A nanobody against a haloarchaeal ArsR-type domain

An aspartate just past a run of hydrophobic helix residues marked the binding site on this target, an HTH arsR-type domain-containing protein from Halobacteriales. All structures and binding effects described here were computed, and none should be taken as an experimental finding.

Target: MSKSGYTRWNCSDPLTHETRASIYEFVERSPGAYLSEICSAVDVTLTTTRYHLDVLEDESRVTRVNVRGKRRYYPGYDDEVHLIAALDDEGTASVLATLAELDEASGGQLADELDRDASTISHHLARLERVGLVERERDGRRVVNRVDPDTRERIEDVSSS

Starting nanobody, numbered sequentially: EVQLVESGGGLVQPGGSLRLSCAASDYTISRSRNGWYRQAPGKGREFVAAILYLGFTYYADSVKGRFTISRDNSKNTVYLQMNSLRAEDTAVYYCAALRFSDPPKFYWGQGTQVTVSS

Computed backbone of the complex, before any changes:
């Protein structure tokens, strides 16, 4: 039994570079593309697609966002991309909007207000905190959440219009 | 069935302006992503602008500062104001809506031609 057909690619391999370029071009043309959409568009295996997207993420050419167990990809790597990605999903956008209205809230209060289970809200909050859109603070034995001040101002400007 | 109908395309000189409209039916634009894409001859369809769930806007770098996306929820209509038009903006422009169903579903208009030439 031989595995010689699984040659490890290097960065000078023209085929590998061409595939990575095609993946990047697709993400640039379709911001927020799902992993499955990218895989279908470039007609390569899921494993190959993930490999190249990991490289592009390490090079700060794309930003990965995990929403509801699905990977989405945006071109770029700045803080604006994270806000756009959060607002590109109704679940995380609703959390941000509700927090801005309430000023601050626990995960339990958000779950009740949005009529969602606590684990879903906790997942959204963790993602939003990781990218700097939400701050979490211990108030005694409970954790309260609030929108980052700059993000809050941007949300309030849109809501007042 | 969701339908998107674009209008407002045409011929315009460089530096000129056009306003595209996209009227939606059987779809509430305020609750999802609405956007504009374009396709030049011989090229793939590319992102131009989107207006997101809370009304935030997002633009391709090539049009930032020149194009403005907006929507009027009372008319269920999305707009693209295009200013300072250049020859490279020549394309068929498509209105797009993403409805988050399982699986997620894109809805596309038929497109409207924008031609920028002297």
């Amino acid at each position: 039994m031989s595995k010689s057909g699984y040659t490890r690619w290097n960065c000078s391999d023209p085929l590998t570079h061409e595939t990575r370029a095609s993946i990047y071009e697709f993400v640039e043309r379709s911001p927020g593309a799902y992993l499955s959409e990218i895989c279908s568009a470039v007609d390569v295996t899921l494993t190959t697609t993930r490999y190249h997207l990991d490289v592009l993420e390490d090079e700060s050419r794309v930003t990965r966002v995990n929403v509801r167990g699905k990977r989405r990809y945006y071109p770029g790597y700045d803080d604006e991309v994270h806000l756009i990605a959060a607002l590109d999903d109704e679940g995380t956008a609703s959390v941000l909007a509700t927090l801005a209205e309430l000023d601050e809230a626990s995960g339990g209060q958000l779950a009740d207000e949005l009529d969602r289970d606590a684990s879903t809200i906790s997942h959204h909050l963790a993602r939003l905190e990781r990218v700097g859109l939400v701050e979490r603070e211990r108030d005694g034995r409970r954790v309260v959440n609030r929108v980052d001040p700059d993000t809050r101002e941007r949300i309030e400007d849109v809501s007042s219009s | 069935e969701v339908q998107l109908v674009e209008s407002g395309g045409g011929l315009v000189q460089p530096g000129g302006s056009l306003r595209l409209s996209c009227a939606a039916s059987d779809y509430t634009i305020s609750r999802s992503r609405n956007g504009w894409y374009r396709q030049a001859p011989g090229k793939g369809r590319e992102f131009v602008a989107a207006i997101l769930y809370l009304g935030f806007t997002y633009y391709a770098d090539s049009v930032k500062g020149r194009f403005t996306i907006s929507r009027d929820n009372s008319k269920n209509t999305v707009y693209l104001q295009m200013n300072s038009l250049r020859a490279e903006d020549t394309a068929v422009y498509y209105c797009a809506a993403l409805r988050f169903s399982d699986p997620p579903k894109f809805y596309w208009g038929q497109g409207t031609q924008v031609t920028v030439s002297s």

That aspartate, target Asp88, formed a salt bridge with binder Arg33 in CDR1. CDR2 covered the hydrophobic surface around target Ile84 and Leu87, while framework Phe47 made a backbone hydrogen bond with target Arg29. Each variant was compared with the template, the best design up to that point. Mutated residues are always the binder's.

1. Arg33His replaced the CDR1 arginine paired with target Asp88. Per the model, it probably impaired recognition, and no reliable complex emerged. Histidine, shorter and mostly neutral, presumably could not keep the salt bridge.

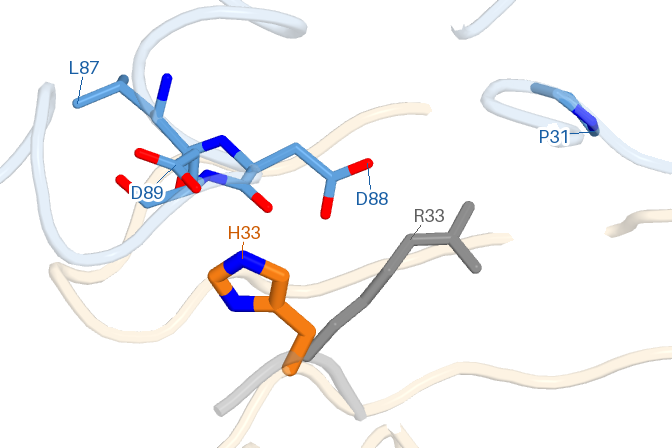
Arg33His overlaid on the template pose near target Pro31 and Asp88, with the old side chain gray, the new one orange and target residues blue. Each close-up shows one of several predicted models, with close polar atoms joined by dashes; some don't hold up in repeat predictions, and the text doesn't count them.

2. Arg33Asn put a small amide in place of the same Asp88 partner. With it, binding was expected to weaken, and the pose was again uncertain. Lost reach and charge may have mattered in this template.

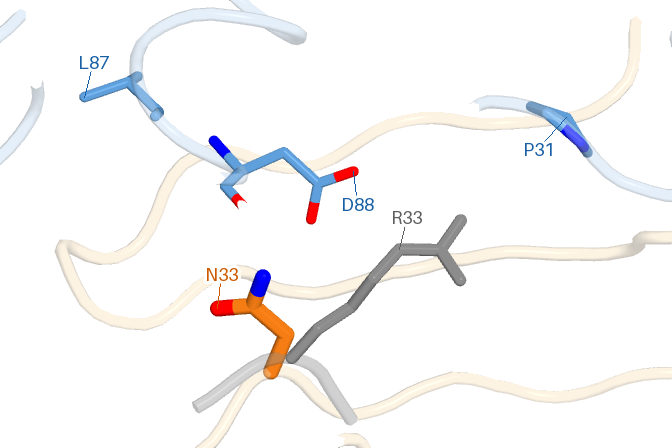
Arg33Asn overlaid on the template pose near target Pro31, Leu87 and Asp88.

3. Phe56Glu + Asp102Glu changed a CDR2 ring lying against target Leu83, Leu87, Arg154, Ile155 and Val158, and a CDR3 acid that grazed target Lys70. Predicted engagement was reduced, with no dependable pose. A carboxylate on that largely hydrophobic patch seemed the likelier cause, though the pair was not separated.

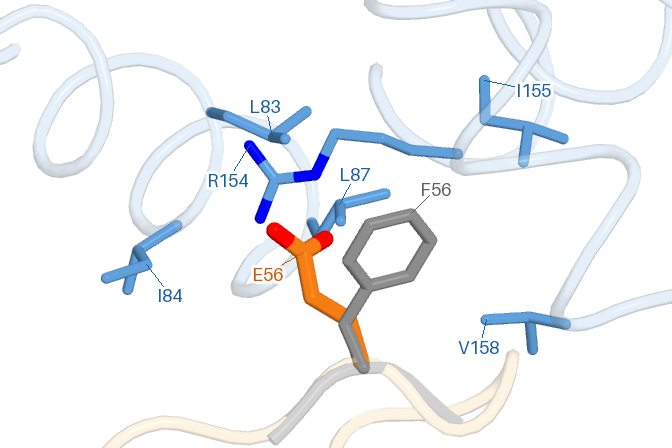
Phe56Glu overlaid on the template pose near target Leu83, Leu87 and Val158.

4. Tyr58Trp + Asp102Tyr enlarged the CDR2 ring resting on target Pro31 and Ile84 and removed the acid near Lys70. Computed binding was lower, and the nanobody could not be placed with confidence. Either bulky replacement could have been responsible.

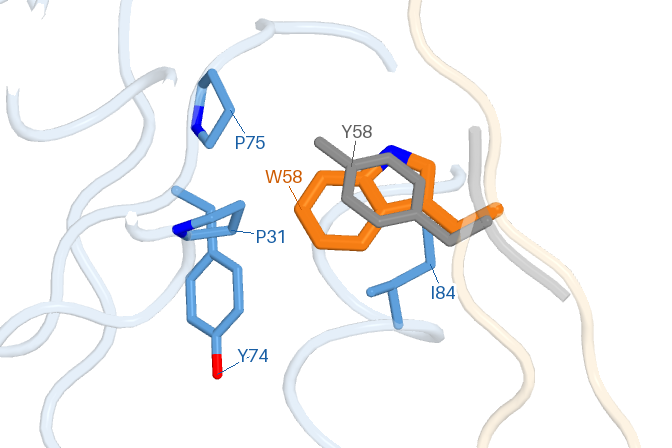
Tyr58Trp near target Pro31, Tyr74 and Ile84.

5. Gly55Asn added a side chain where CDR2 only brushed target Val158. The model judged binding better, and this became the template. Asn55 itself still hardly touched the target, but Leu54 gained target Ile155, and Phe56 traded Arg154 and Ile155 for Glu80 and Ile84. Tyr53 lost target Glu90. The benefit probably came from reseating the loop.

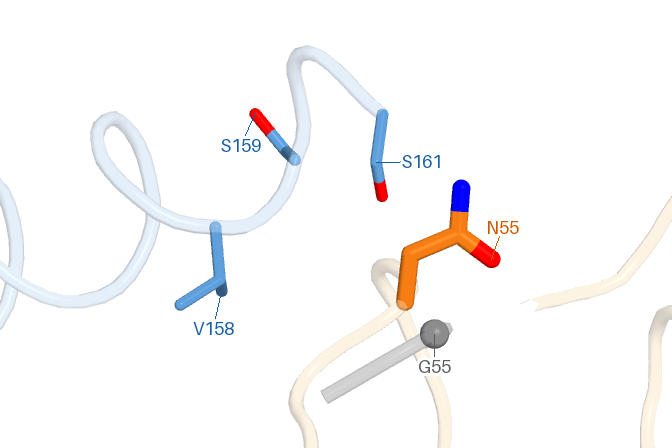
Gly55Asn near target Val158 and Ser159.

6. Tyr58Lys replaced the ring on target Pro31 and Ile84 with a flexible cation. The prediction was severely impaired recognition, without a credible pose. Those nonpolar partners probably suited a flat ring of tyrosine's size better than a charged chain.

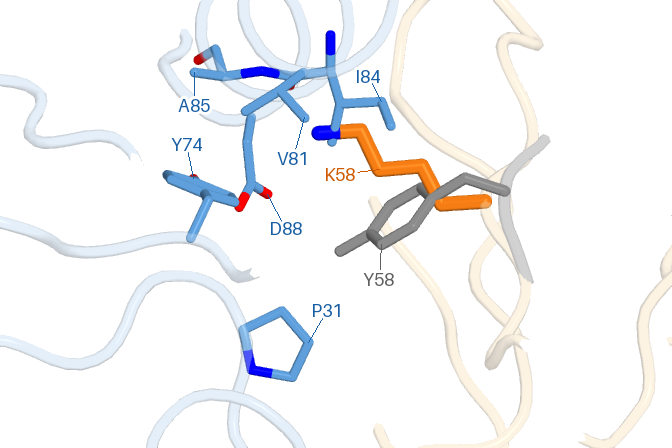
Tyr58Lys overlaid on the template pose near target Pro31, Ile84 and Asp88.

7. Leu52Tyr + Leu54Trp enlarged two CDR2 leucines, the first contacting target Ile84 and Leu87, the second Leu87, Ala97 and Ile155. Binding was expected to weaken sharply, and no trustworthy complex formed. Crowding was a plausible cause, at either position or both.

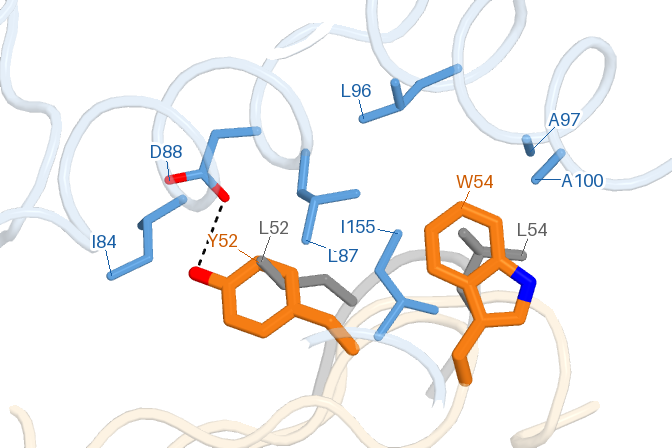
Leu52Tyr + Leu54Trp near target Ile84, Leu87, Ala97 and Ile155.

8. Phe100Arg replaced a CDR3 ring lying against target Asp88 and Glu90. Modelled engagement fell. Despite the nearby acids, the arginine found no lasting partner, and binder Pro104 lost target Tyr34. Opposite charge was apparently not enough without suitable geometry.

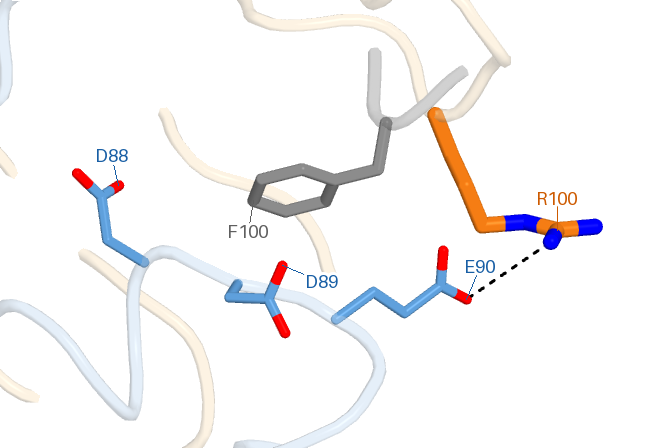
Phe100Arg near target Asp88, Asp89 and Glu90.

9. Phe100Gln exchanged that same ring over Asp88 and Glu90 for a neutral amide. Predicted binding was much higher, and the mutation was kept. Gln100 hydrogen-bonded to target Arg68 and the Asp88 backbone. Binder Arg33 and Tyr53 gained packing against Asp88, and Tyr53 made a backbone hydrogen bond with target Leu87, although CDR2 lost its Ile155 and Glu80 contacts. An amide, able both to donate and to accept, probably fitted this polar loop better than phenylalanine or arginine.

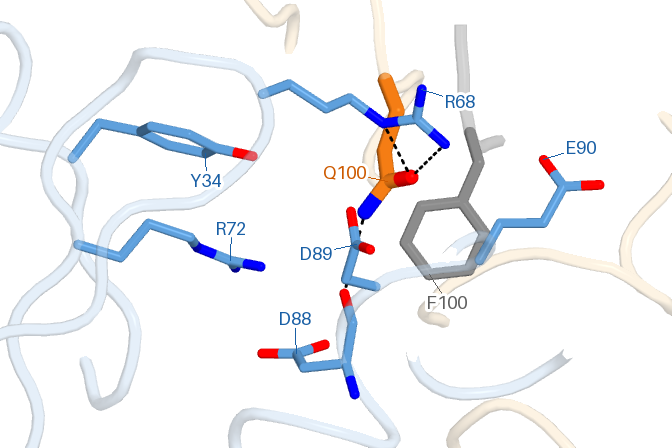
Phe100Gln near target Arg68, Asp88 and Glu90.

10. Arg33Val removed an arginine that by now both packed and paired with target Asp88, hydrogen-bonded to the Pro31 backbone and sat near the like charge of Arg72. The model rated binding far worse and gave no reliable pose. Valine could supply neither polar bond, which may have mattered in this template.

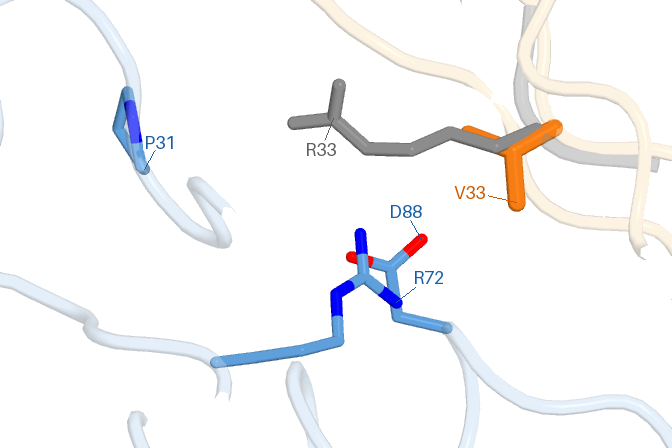
Arg33Val overlaid on the template pose near target Pro31, Arg72 and Asp88.

11. Ser101Gln + Phe106His changed a CDR3 serine with no persistent contact and a ring against target Tyr34 and Glu37. Per the model, the pair probably enhanced recognition, and both were carried forward. His106 hydrogen-bonded to Glu37, Gln101 remained unengaged, and Leu54 regained target Ile155. The new bond offered a reasonable explanation, but neither mutation was tested alone.

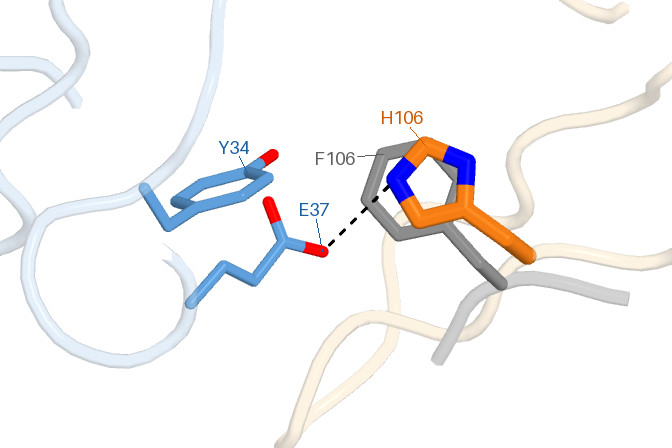
Phe106His near target Tyr34 and Glu37.

12. Asn55Val replaced the CDR2 asparagine that skimmed target Val158. With this mutation, binding was expected to weaken greatly. Val55 did pack against Val158, but Arg33 lost its bond to the target Pro31 backbone. The loop may have needed a backbone conformation accessible to glycine and asparagine but awkward for a β-branched residue.

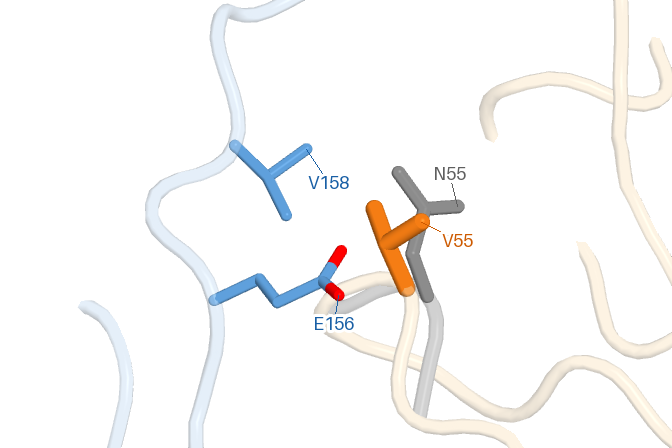
Asn55Val near target Glu156 and Val158.

13. Leu52Met lengthened the side chain against target Ile84, Leu87 and Asp88. Predicted engagement was strongly reduced. Methionine kept all three partners, but Leu54 lost target Ile155, and Gln100 lost a bond it had acquired to the target Glu90 backbone. Leucine's exact shape may have positioned both loops, though the contacts hardly explained so large a drop.

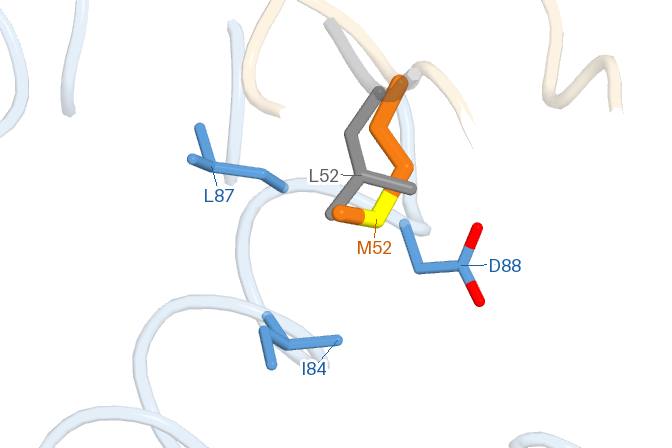
Leu52Met near target Ile84, Leu87 and Asp88.

14. Leu52Asn + Leu98Arg replaced that leucine on Ile84, Leu87 and Asp88, and a CDR3 leucine on target Tyr34. Computed binding was far lower. Asn52 bonded to the Leu87 backbone but left Ile84. Arg98 bonded to the target Gly32 backbone and paired with Asp88, close to positive Arg72. Binder Tyr58 also gained Asp88, while CDR2 lost target Ala93 and Ile155. The added polar bonds perhaps failed to repay the lost hydrophobic packing, though blame could not be divided between the mutations.

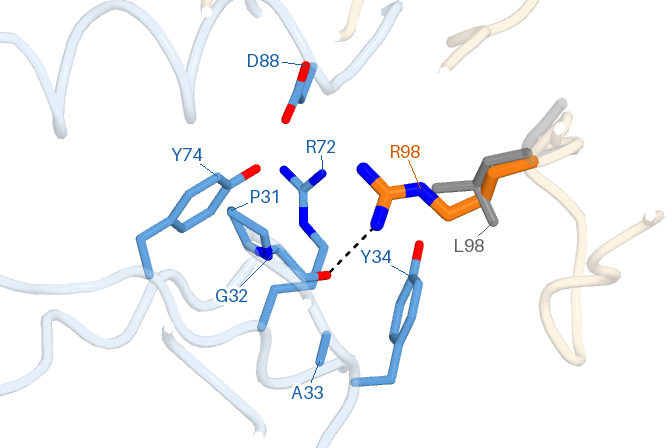
Leu98Arg near target Gly32, Tyr34, Arg72 and Asp88.

15. Arg33Val + Thr57Ala removed the arginine bonded to target Asp88 and Pro31, along with a CDR2 threonine that had no stable contact. The model judged binding about equivalent, and the template stayed. Val33 packed on Asp88, and Gln100 lost its Glu90 backbone bond. The salt bridge thus appeared dispensable here, unlike in variant 10. Either Thr57Ala or the intervening CDR3 mutations might have compensated, but the contacts did not show how.

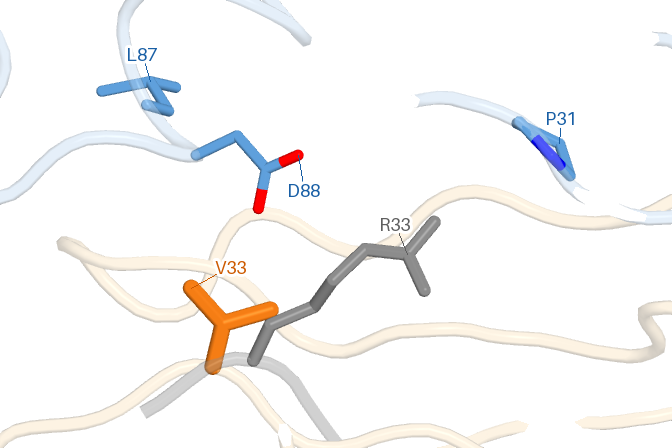
Arg33Val near target Pro31, Leu87 and Asp88.

16. Phe56Lys replaced the ring covering target Leu83, Ile84, Leu87 and Val158. Recognition was predicted to suffer badly, and the pose became unreliable. Taken with the earlier glutamate variant, this suggested that the patch disfavored charge of either sign.

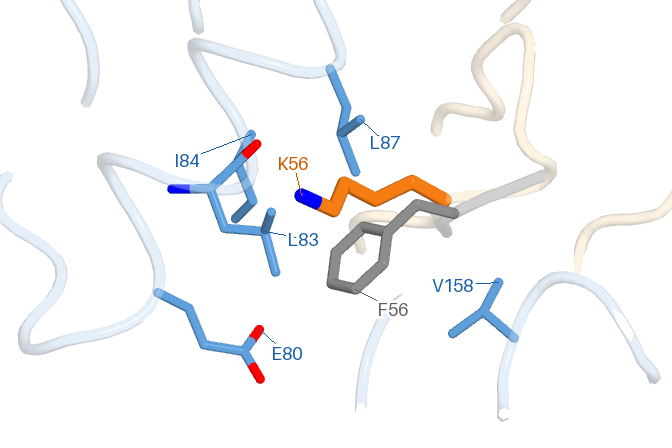
Phe56Lys overlaid on the template pose near target Leu83, Ile84, Leu87 and Val158.

17. Leu54Met altered the CDR2 leucine against target Leu87, Ala97 and Ile155. Binding was expected to stay about the same, and leucine was retained. Methionine kept those partners and added target Leu96 and a backbone hydrogen bond to Ser159. This pocket seemed more accommodating than the one at position 52.

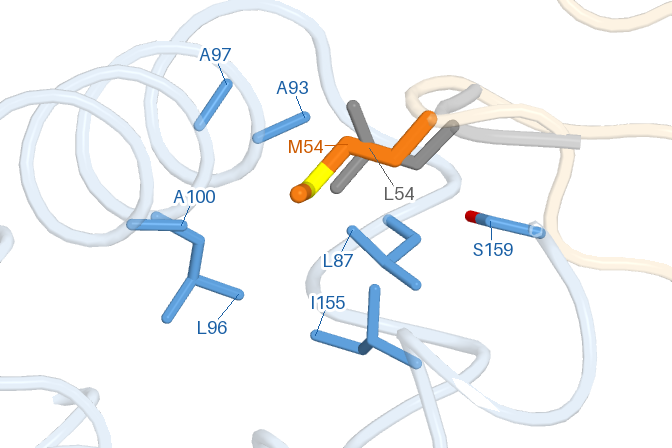
Leu54Met near target Leu87, Leu96, Ala97, Ile155 and Ser159.

18. Asp102Glu lengthened the CDR3 acid, which by then formed a salt bridge with target Lys70. Modelled engagement was comparable, so the template stood. Glutamate kept the bridge, presumably because the flexible lysine could adjust. This also pointed toward Phe56Glu as the problem in variant 3, albeit on a different template.

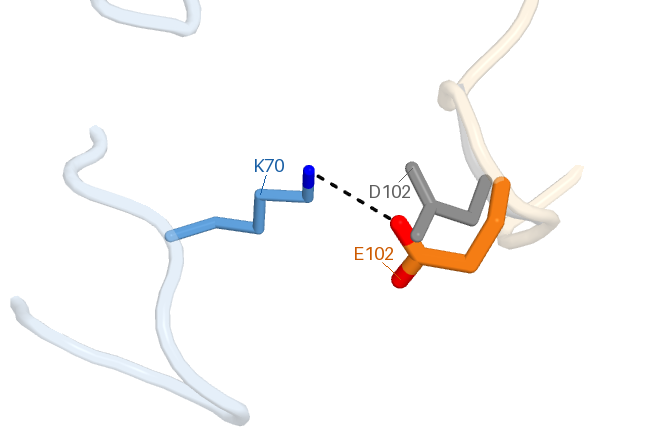
Asp102Glu near target Lys70.

The best design was variant 11, carrying Gly55Asn + Phe100Gln + Ser101Gln + Phe106His. It had a confidently modelled interface and was predicted to bind far better than the starting nanobody.

Final sequence: EVQLVESGGGLVQPGGSLRLSCAASDYTISRSRNGWYRQAPGKGREFVAAILYLNFTYYADSVKGRFTISRDNSKNTVYLQMNSLRAEDTAVYYCAALRQQDPPKHYWGQGTQVTVSS

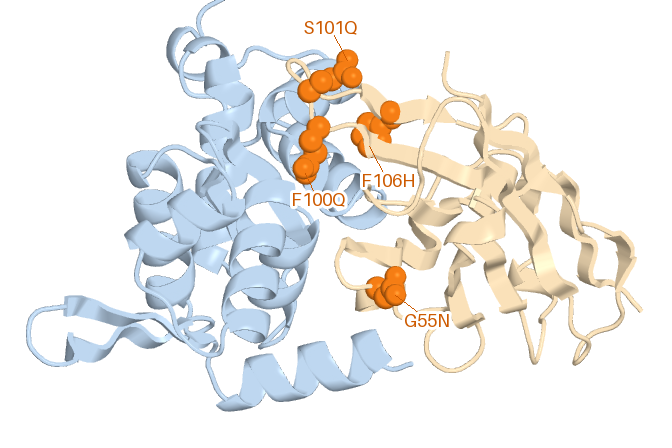
The final complex, with the target pale blue, the binder pale orange and the mutated side chains as orange spheres.

Against this target, the predictions favored a closely fitted hydrophobic CDR2 over target Leu83, Ile84, Leu87 and Ile155. That meant leucine at binder position 52, leucine or methionine at 54, phenylalanine at 56 and tyrosine at 58, with Tyr53 along the Leu87 to Ala93 stretch. Asparagine did best at 55, probably by shaping the loop.

Around that core they favored well-placed polar groups: Gln100 on the backbone of target Asp88 and Glu90, either acid at 102 facing Lys70, and His106, introduced with Gln101, facing Glu37. Arginine at 33 was the safest partner for Asp88, although valine was tolerated in one context. The predictions argued against charge at 56 or 58, paired large aromatics at 52 and 54, methionine at 52, valine at 55, and arginine at 100 despite its acidic neighbors.